Student: The target is a SUF system NifU family Fe-S cluster assembly protein from Deinococcus.

Target sequence: MLPESLAREIIASHQQRPRNVGPQPQAAHAERANPGCGDQVEVWAGQDGERLKLSFSGKGCAISQASASLMTVLLSGKTPQEAQVLAGQFRAMVLGEAAPAPELGDLAALSGVSRLLSRRRCALLAWDALEDALQQA

Starting nanobody, numbered sequentially along the chain: QVQLVESGGGLVQPGRSLRLSCAASGYTFGIIITAWYRQAPGKQRELVASISSSGSTYYADSVKGRFTISRDNGKNTVYLQMNSLKPEDTAVYYCNVNLAPYWGQGTQVTVSS

In silico complex, binder last:
């Protein structure tokens, strides 16, 4: 379990200074929104060879924006197959079905969202958008 | 499989410094959260310091201002710089990756006159 203060600092960093922001021309992309809370995330799934180059844009709560930012950092440089494995591990953590795998790195800061259904939705929003984008590619 | 090896412990006088090292195989420290724990005889293992993949840090109150955790991704190594050591810092020190269930042998730090 991460110390609460470290988890908050990770989330705040990615919410306040998001990584990999902005559209990618000609990349597969998809948008998801969370009804009732105003969260919106769009994800671009670009590629450099067989490896992903992810970016996003959006607005909403700290959890949805930090999750999107962290996702782009972790999965950029991975193949789509590697990304699918990591996404499965992240979903299992968020749903409370498994402890955070070490390979998730700073995404472990989001492990506490499993306690509240609304926070689970926020954490998964960008990952659902990524899945949609990868199905178009 | 992960293998974690701690080193750098020893016997030192109060007020002196030591630098502990943690080397790992099977993980890349640049993408995982790494932490130092310590366990004194008869006590529970306690978290001392953590460093995130982005470089954010945590310190237990008992060591804040005296200990510094750092990472060298080129060497795949995490360090604990321990300054102004006190007898209360005497313990076996362990490094661990976040939530991994395996612990190494640790490195003994003894602070006494």
């Amino acid at each position: 379990m991460l110390p609460e203060s470290l988890a908050r600092e990770i989330i705040a960093s990615h919410q306040q200074r998001p990584r990999n922001v902005g559209p990618q021309p000609q990349a597969a992309h998809a948008e998801r929104a969370n009804p009732g809370c105003g969260d919106q995330v769009e994800v671009w799934a670009g590629q450099d060879g067989e490896r992903l180059k992810l970016s996003f844009s959006g607005k909403g709560c700290a959890i949805s924006q930090a999750s999107a930012s962290l996702m782009t950092v972790l999965l950029s440089g991975k193949t789509p197959q590697e990304a699918q494995v990591l996404a499965g591990q992240f979903r299992a953590m968020v749903l409370g079905e498994a402890a955070p795998a070490p390979e998730l790195g700073d995404l472990a800061a989001l492990s506490g969202v499993s306690r509240l259904l609304s926070r689970r939705r926020c954490a998964l929003l960008a990952w659902d958008a990524l899945e949609d984008a990868l199905q178009q590619a | 499989q992960v293998q974690l090896v701690e080193s750098g412990g020893g016997l030192v006088q109060p007020g002196r410094s030591l630098r502990l090292s943690c080397a790992a195989s099977g993980y890349t420290f640049g993408i995982i959260i790494t932490a130092w724990y310590r366990q004194a005889p008869g006590k529970q293992r306690e978290l001392v310091a953590s460093i995130s993949s982005s470089g954010s840090t945590y310190y237990a109150d008992s060591v804040k201002g005296r200990f510094t955790i750092s990472r060298d991704n080129g060497k795949n190594t995490v360090y604990l710089q321990m300054n102004s050591l006190k007898p209360e810092d005497t313990a076996v020190y362990y490094c661990n990756v976040n939530l991994a269930p395996y612990w190494g042998q640790g490195t003994q730090v003894t602070v006494s006159s």

Tutor: Every structure and binding outcome here is a prediction, with no measured affinity behind it.

Student: The first round is S54Q in the binder's CDR2. The serine hydrogen-bonds to target D106 through both backbone and side chain. What happens?

Tutor: The edit is predicted to be neutral, so the starting design remains the current lead. Q54 hydrogen-bonds to target R19 instead, which may offset losing the bonds to D106.

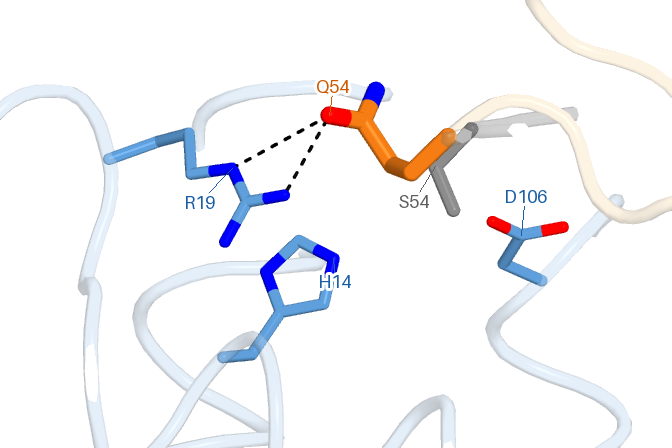
S54Q beside target H14, R19 and D106, with the old side chain gray, the new one orange and target residues blue. In every panel, a dashed line is a polar contact in that particular model; the description keeps to bonds found in a majority of the models.

Student: What about S50D, S53R and S56I together? Binder S50 grazes target P3 and L6, S53 hydrogen-bonds to target D106, and S56 rests against target E9.

Tutor: They are expected to hurt badly. No reliable binding arrangement emerges, so the new contacts are unknown. Three larger side chains may crowd CDR2.

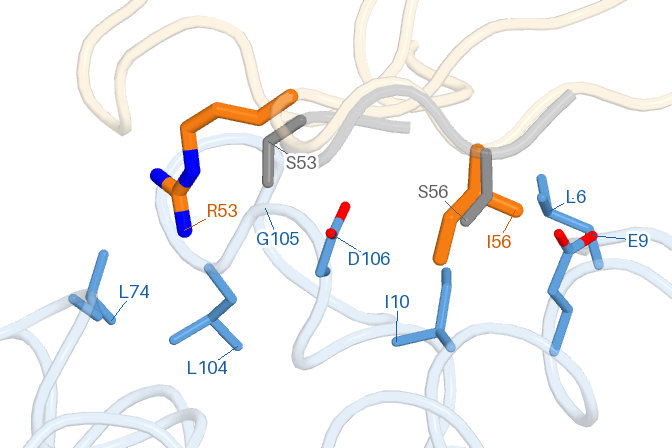
S53R and S56I overlaid on the earlier pose, near target E9, I10 and D106.

Student: Suppose we pair Y27F with S56G. Y27, in CDR1, lies against target P102, and S56 meets target E9.

Tutor: That pair is predicted to be strongly deleterious, and the binder's placement becomes uncertain. Losing the tyrosine hydroxyl or loosening CDR2 with glycine could each contribute.

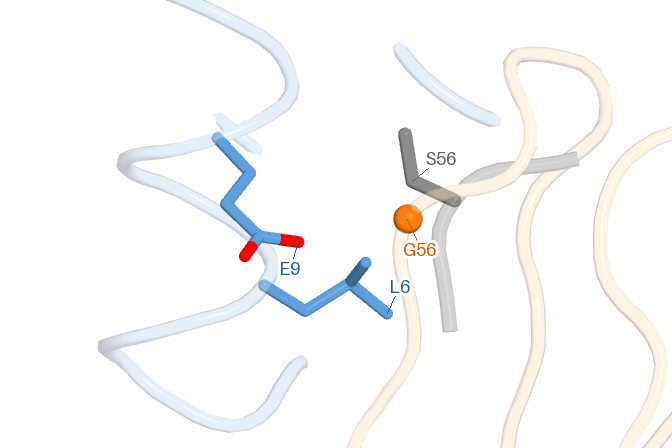
S56G with target L6 and E9.

Student: How do S53G and S56R fare? They replace the serines that bond to target D106 and touch target E9, respectively.

Tutor: These are expected to hurt greatly. Arginine might seem a natural partner for E9, but no convincing complex supports that pairing. Removing the S53 hydroxyl may cost a useful bond.

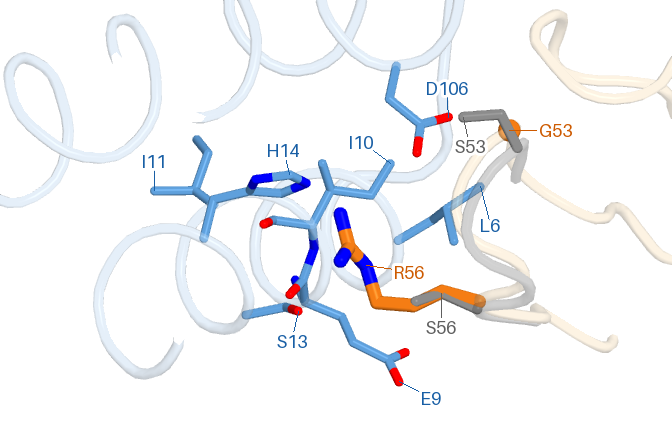
S56R and S53G superimposed on the earlier pose, with target E9, S13 and D106.

Student: This round combines Y27F, at the contact with target P102, and S50R, where the serine brushes target P3 and L6.

Tutor: A strongly deleterious effect is predicted, with no dependable model of the interface. Arginine may be too long and polar for that nonpolar patch, though its effect cannot be separated from that of Y27F.

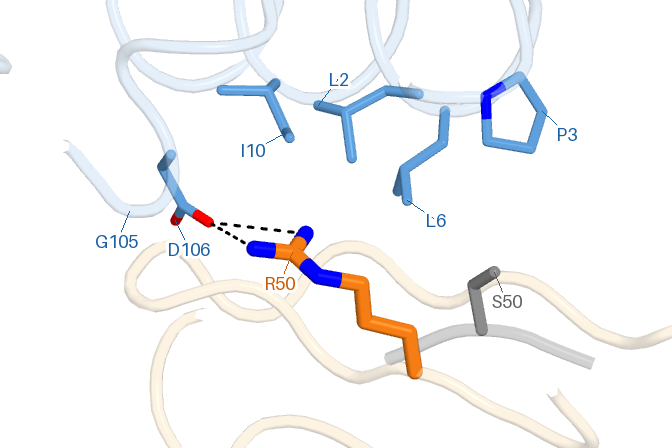
S50R among target L2, P3, L6 and D106.

Student: And S53K with L99M? S53 bonds to target D106, while L99, in CDR3, leans on target P100.

Tutor: Together they are expected to hurt severely, leaving the binding geometry unresolved. Lysine complements the charge of D106, but perhaps cannot reproduce serine's short hydrogen-bonding reach. The methionine could also be responsible.

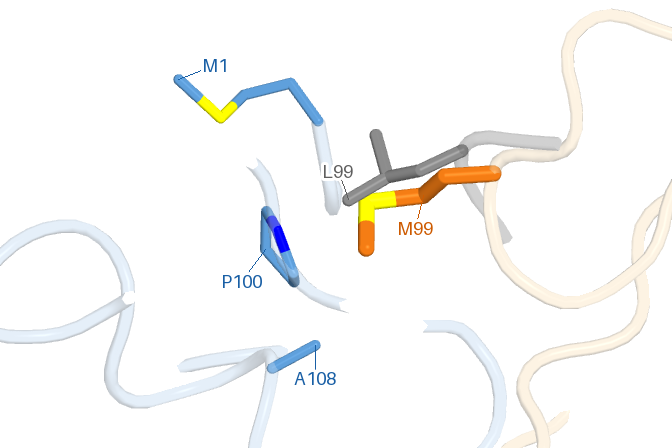
L99M overlaid on the earlier pose, beside target M1, P100 and A108.

Student: What do Y58W and N98W do? Y58 sits against target P3, and N98 only skims target L2, P102 and A108.

Tutor: They are predicted to be highly deleterious. Two tryptophans may be more bulk than this surface accommodates, but the modelled complex is too uncertain to locate a clash.

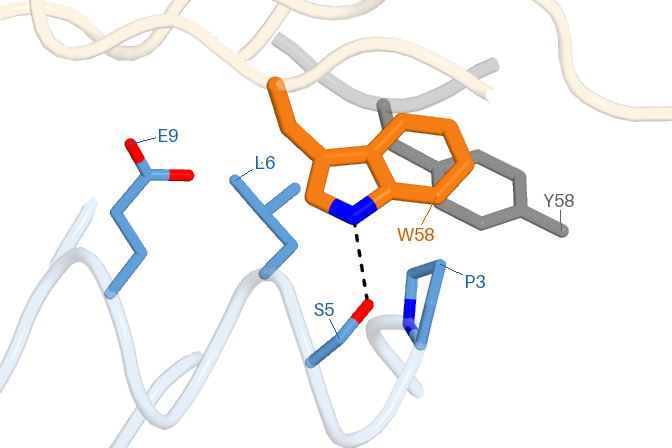
Y58W with target P3, S5, L6 and E9.

Student: Then N98P alone, replacing that asparagine and its faint contacts with target L2, P102 and A108?

Tutor: It is expected to hurt, though less than the preceding pair. The binder has no well-defined placement. Proline restricts the backbone, possibly into a CDR3 shape that fits poorly with the rest of this design.

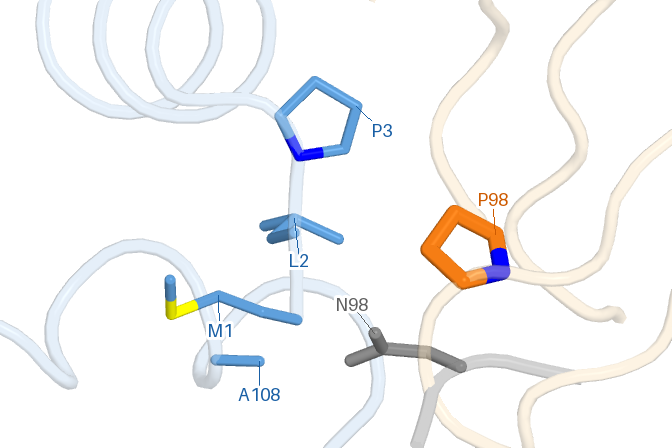
N98P near target M1, L2, P3 and A108.

Student: Next come I32R, S52Y and S53P. I32 lightly touches target P102 and G105, S52 lies against target I10, and S53 bonds to target D106.

Tutor: The combination is predicted to be strongly deleterious, and it yields no trustworthy contacts. Proline has neither serine's hydroxyl nor a backbone NH, so disrupted bonding to D106 is plausible, as is crowding from the other edits.

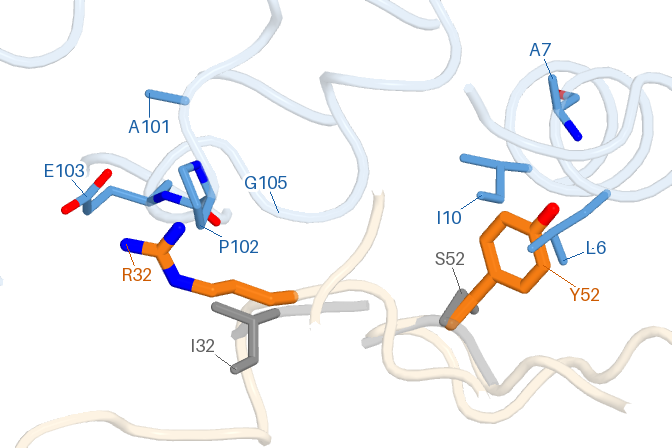
S52Y and I32R placed on the earlier pose, with target L6, I10, P102 and G105.

Student: What of I32V, I33L and S52W? I32 grazes target P102 and G105, I33 nestles against target L2, G105 and D106, and S52 meets target I10.

Tutor: This set is expected to hurt a great deal, with no clear binding arrangement. Tryptophan may overfill the space at binder position 52, although even modest changes in branching can disturb packing in CDR1.

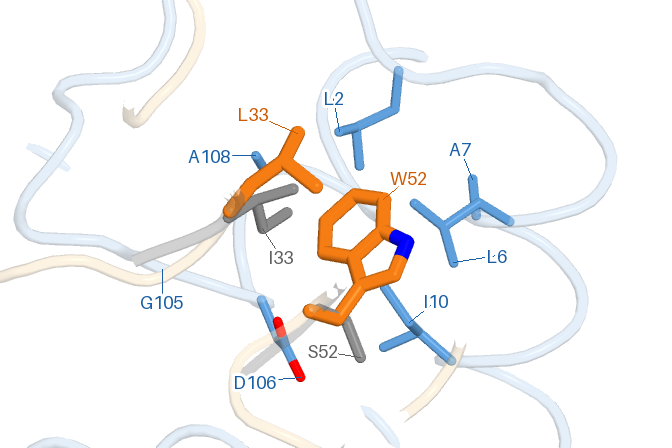
I33L and S52W overlaid on the earlier pose, near target L2, L6, I10 and D106.

Student: Consider S56D with N98D. S56 contacts target E9, and N98 sits loosely by target L2, P102 and A108.

Tutor: The predicted effect is highly deleterious. Without a reliable structure, contacts cannot explain it. Added negative charge might be costly near acidic or nonpolar target residues, but neither aspartate is tested alone.

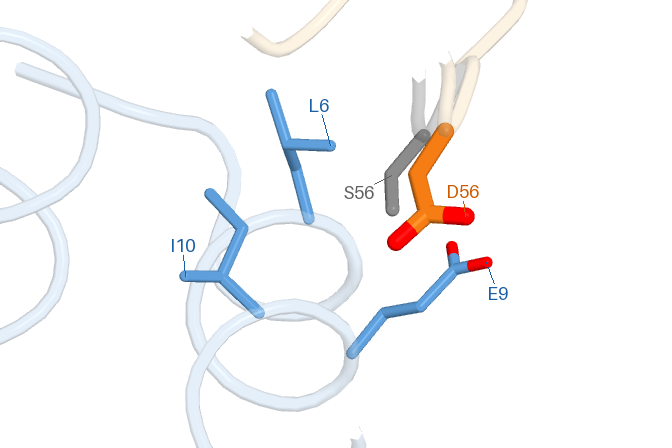
S56D superimposed on the earlier pose, beside target L6, E9 and I10.

Student: How about I33Q, S52D and Y58F? I33 touches target L2, G105 and D106, S52 touches target I10, and Y58 touches target P3.

Tutor: They are expected to hurt substantially, so the starting design is still the current lead. The interface cannot be modelled with confidence. Glutamine and aspartate may be poor partners for the hydrophobic L2 and I10 of the target.

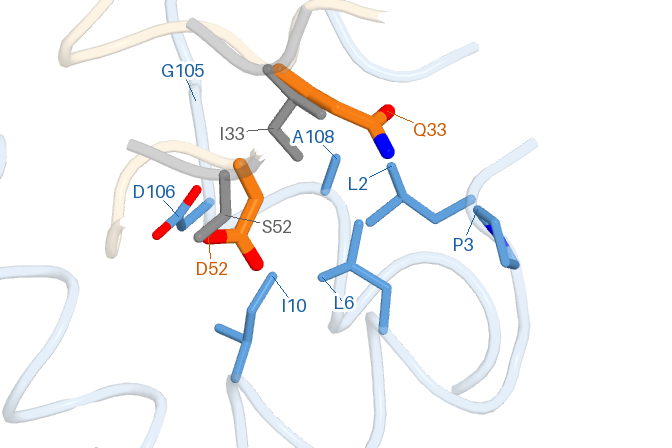
I33Q and S52D placed on the earlier pose, with target L2, I10 and D106.

Student: Now take S54Q, S56D and Y58V. S54 bonds to target D106, S56 rests on target E9, and Y58 lies against target P3.

Tutor: This trio is predicted to be strongly beneficial and becomes the current lead. Q54 keeps a backbone hydrogen bond to target D106. D56 contacts target I10 and hydrogen-bonds to S13, despite the nearby negative charges of E9 and D106. V58 fits against target S5, L6 and E9, while binder L99 loses its contact with target P100.

A compact valine may let CDR2 settle along that target helix. Still, no edit earns sole credit: S54Q alone is predicted to be neutral, S56D also appears in a losing pair, and Y58V is never isolated.

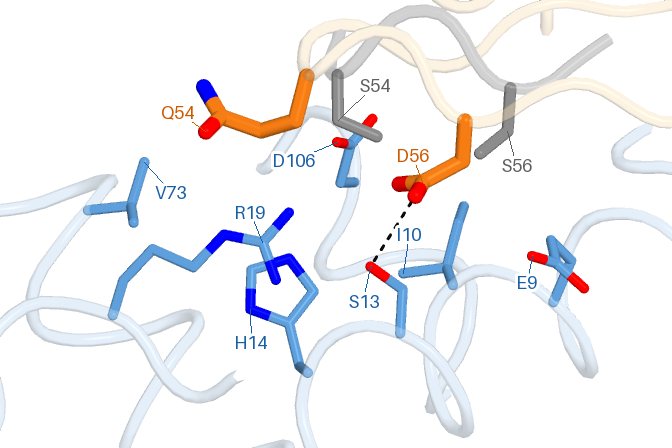
S56D and S54Q with target E9, I10, S13 and D106.

Student: What does N98P do in this background, where N98 has no persistent contact with the target?

Tutor: Here it is expected to help, and it joins the current lead. P98 makes a backbone-to-backbone hydrogen bond with target M1 and rests against target P3, while binder L99 gains contact with target A108. The same edit is predicted to hurt the starting design, so the CDR2 changes may position the binder where a stiffer CDR3 is useful.

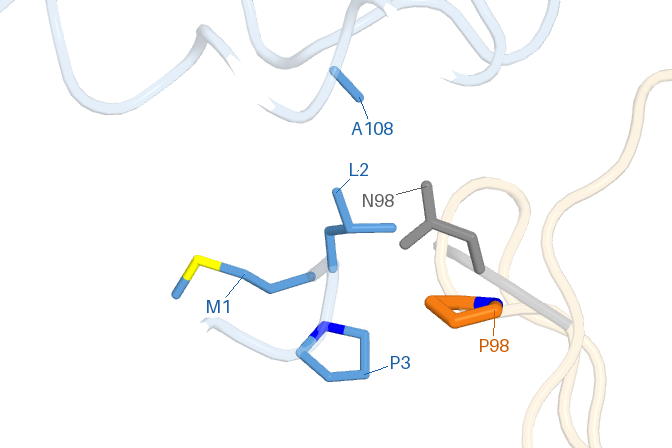
N98P alongside target M1, L2, P3 and A108.

Student: Another round brings Q54G, D56S and P98N. Q54 now touches target V73 and bonds through its backbone to target D106. D56 meets target I10 and S13, close to E9 and D106, and P98 engages target M1 and P3.

Tutor: These are predicted to be deleterious, so none is kept. G54 retains the backbone bond, but S56 only brushes the target helix, N98 only grazes target P102, and L99 loses target A108. The two reversions probably give up more than is gained by easing charge repulsion.

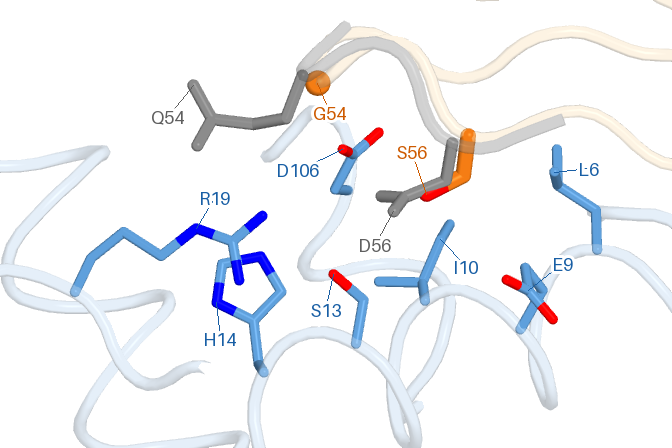
D56S and Q54G near target E9, I10, S13 and D106.

Student: And Q54G with P101G? Q54 has its contact with target V73 and backbone bond to target D106, while binder P101, in CDR3, makes no lasting target contact.

Tutor: The pair is expected to help, and both edits enter the current lead. G54 gives up V73 but keeps the D106 bond, and G101 has no steady contact either. Elsewhere, binder F29 gains contact with target P102, I33 with target G105, and P98 with target L2. The glycines may let the loops adjust, though their contributions cannot be separated.

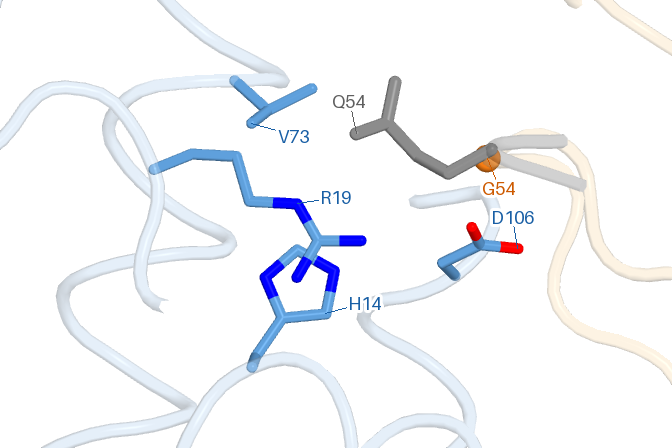
Q54G with target H14, R19, V73 and D106.

Student: Which design comes out best overall?

Tutor: The one carrying S54G, S56D, Y58V, N98P and P101G. It is predicted to be far better than the start, with a confidently modelled interface.

Its sequence: QVQLVESGGGLVQPGRSLRLSCAASGYTFGIIITAWYRQAPGKQRELVASISSGGDTVYADSVKGRFTISRDNGKNTVYLQMNSLKPEDTAVYYCNVPLAGYWGQGTQVTVSS

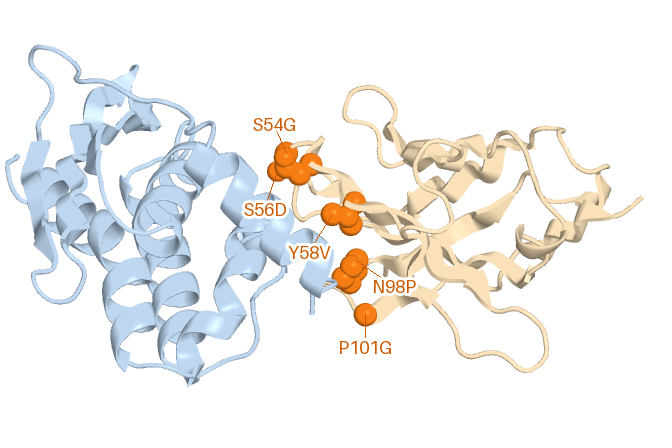
The whole final complex, with the target pale blue, the binder pale orange and side chains that differ from the start as orange spheres.

Student: So what does this target want from a binder?

Tutor: The predictions favor small CDR2 residues around target D106: S52 and S53 supply hydroxyls for hydrogen bonds, and S53 and G54 bond through their backbones. Along the target's N-terminal helix, they favor compact side chains, with binder S50, S52 and V58 against L6, and binder D56 touching I10 and bonding to S13.

They also favor nonpolar contacts at the target's N-terminus and around its P102 to A108 stretch. Binder I33, L47 and P98 between them cover target L2 and P3, F29 meets target P102 and E103, and L99 bridges target L2, P102, G105 and A108. Proline at binder position 98 is favored only once CDR2 has changed.

The predictions argue against replacing S53 or putting bulky or charged residues at binder positions 50 and 52, although that evidence comes entirely from combined edits.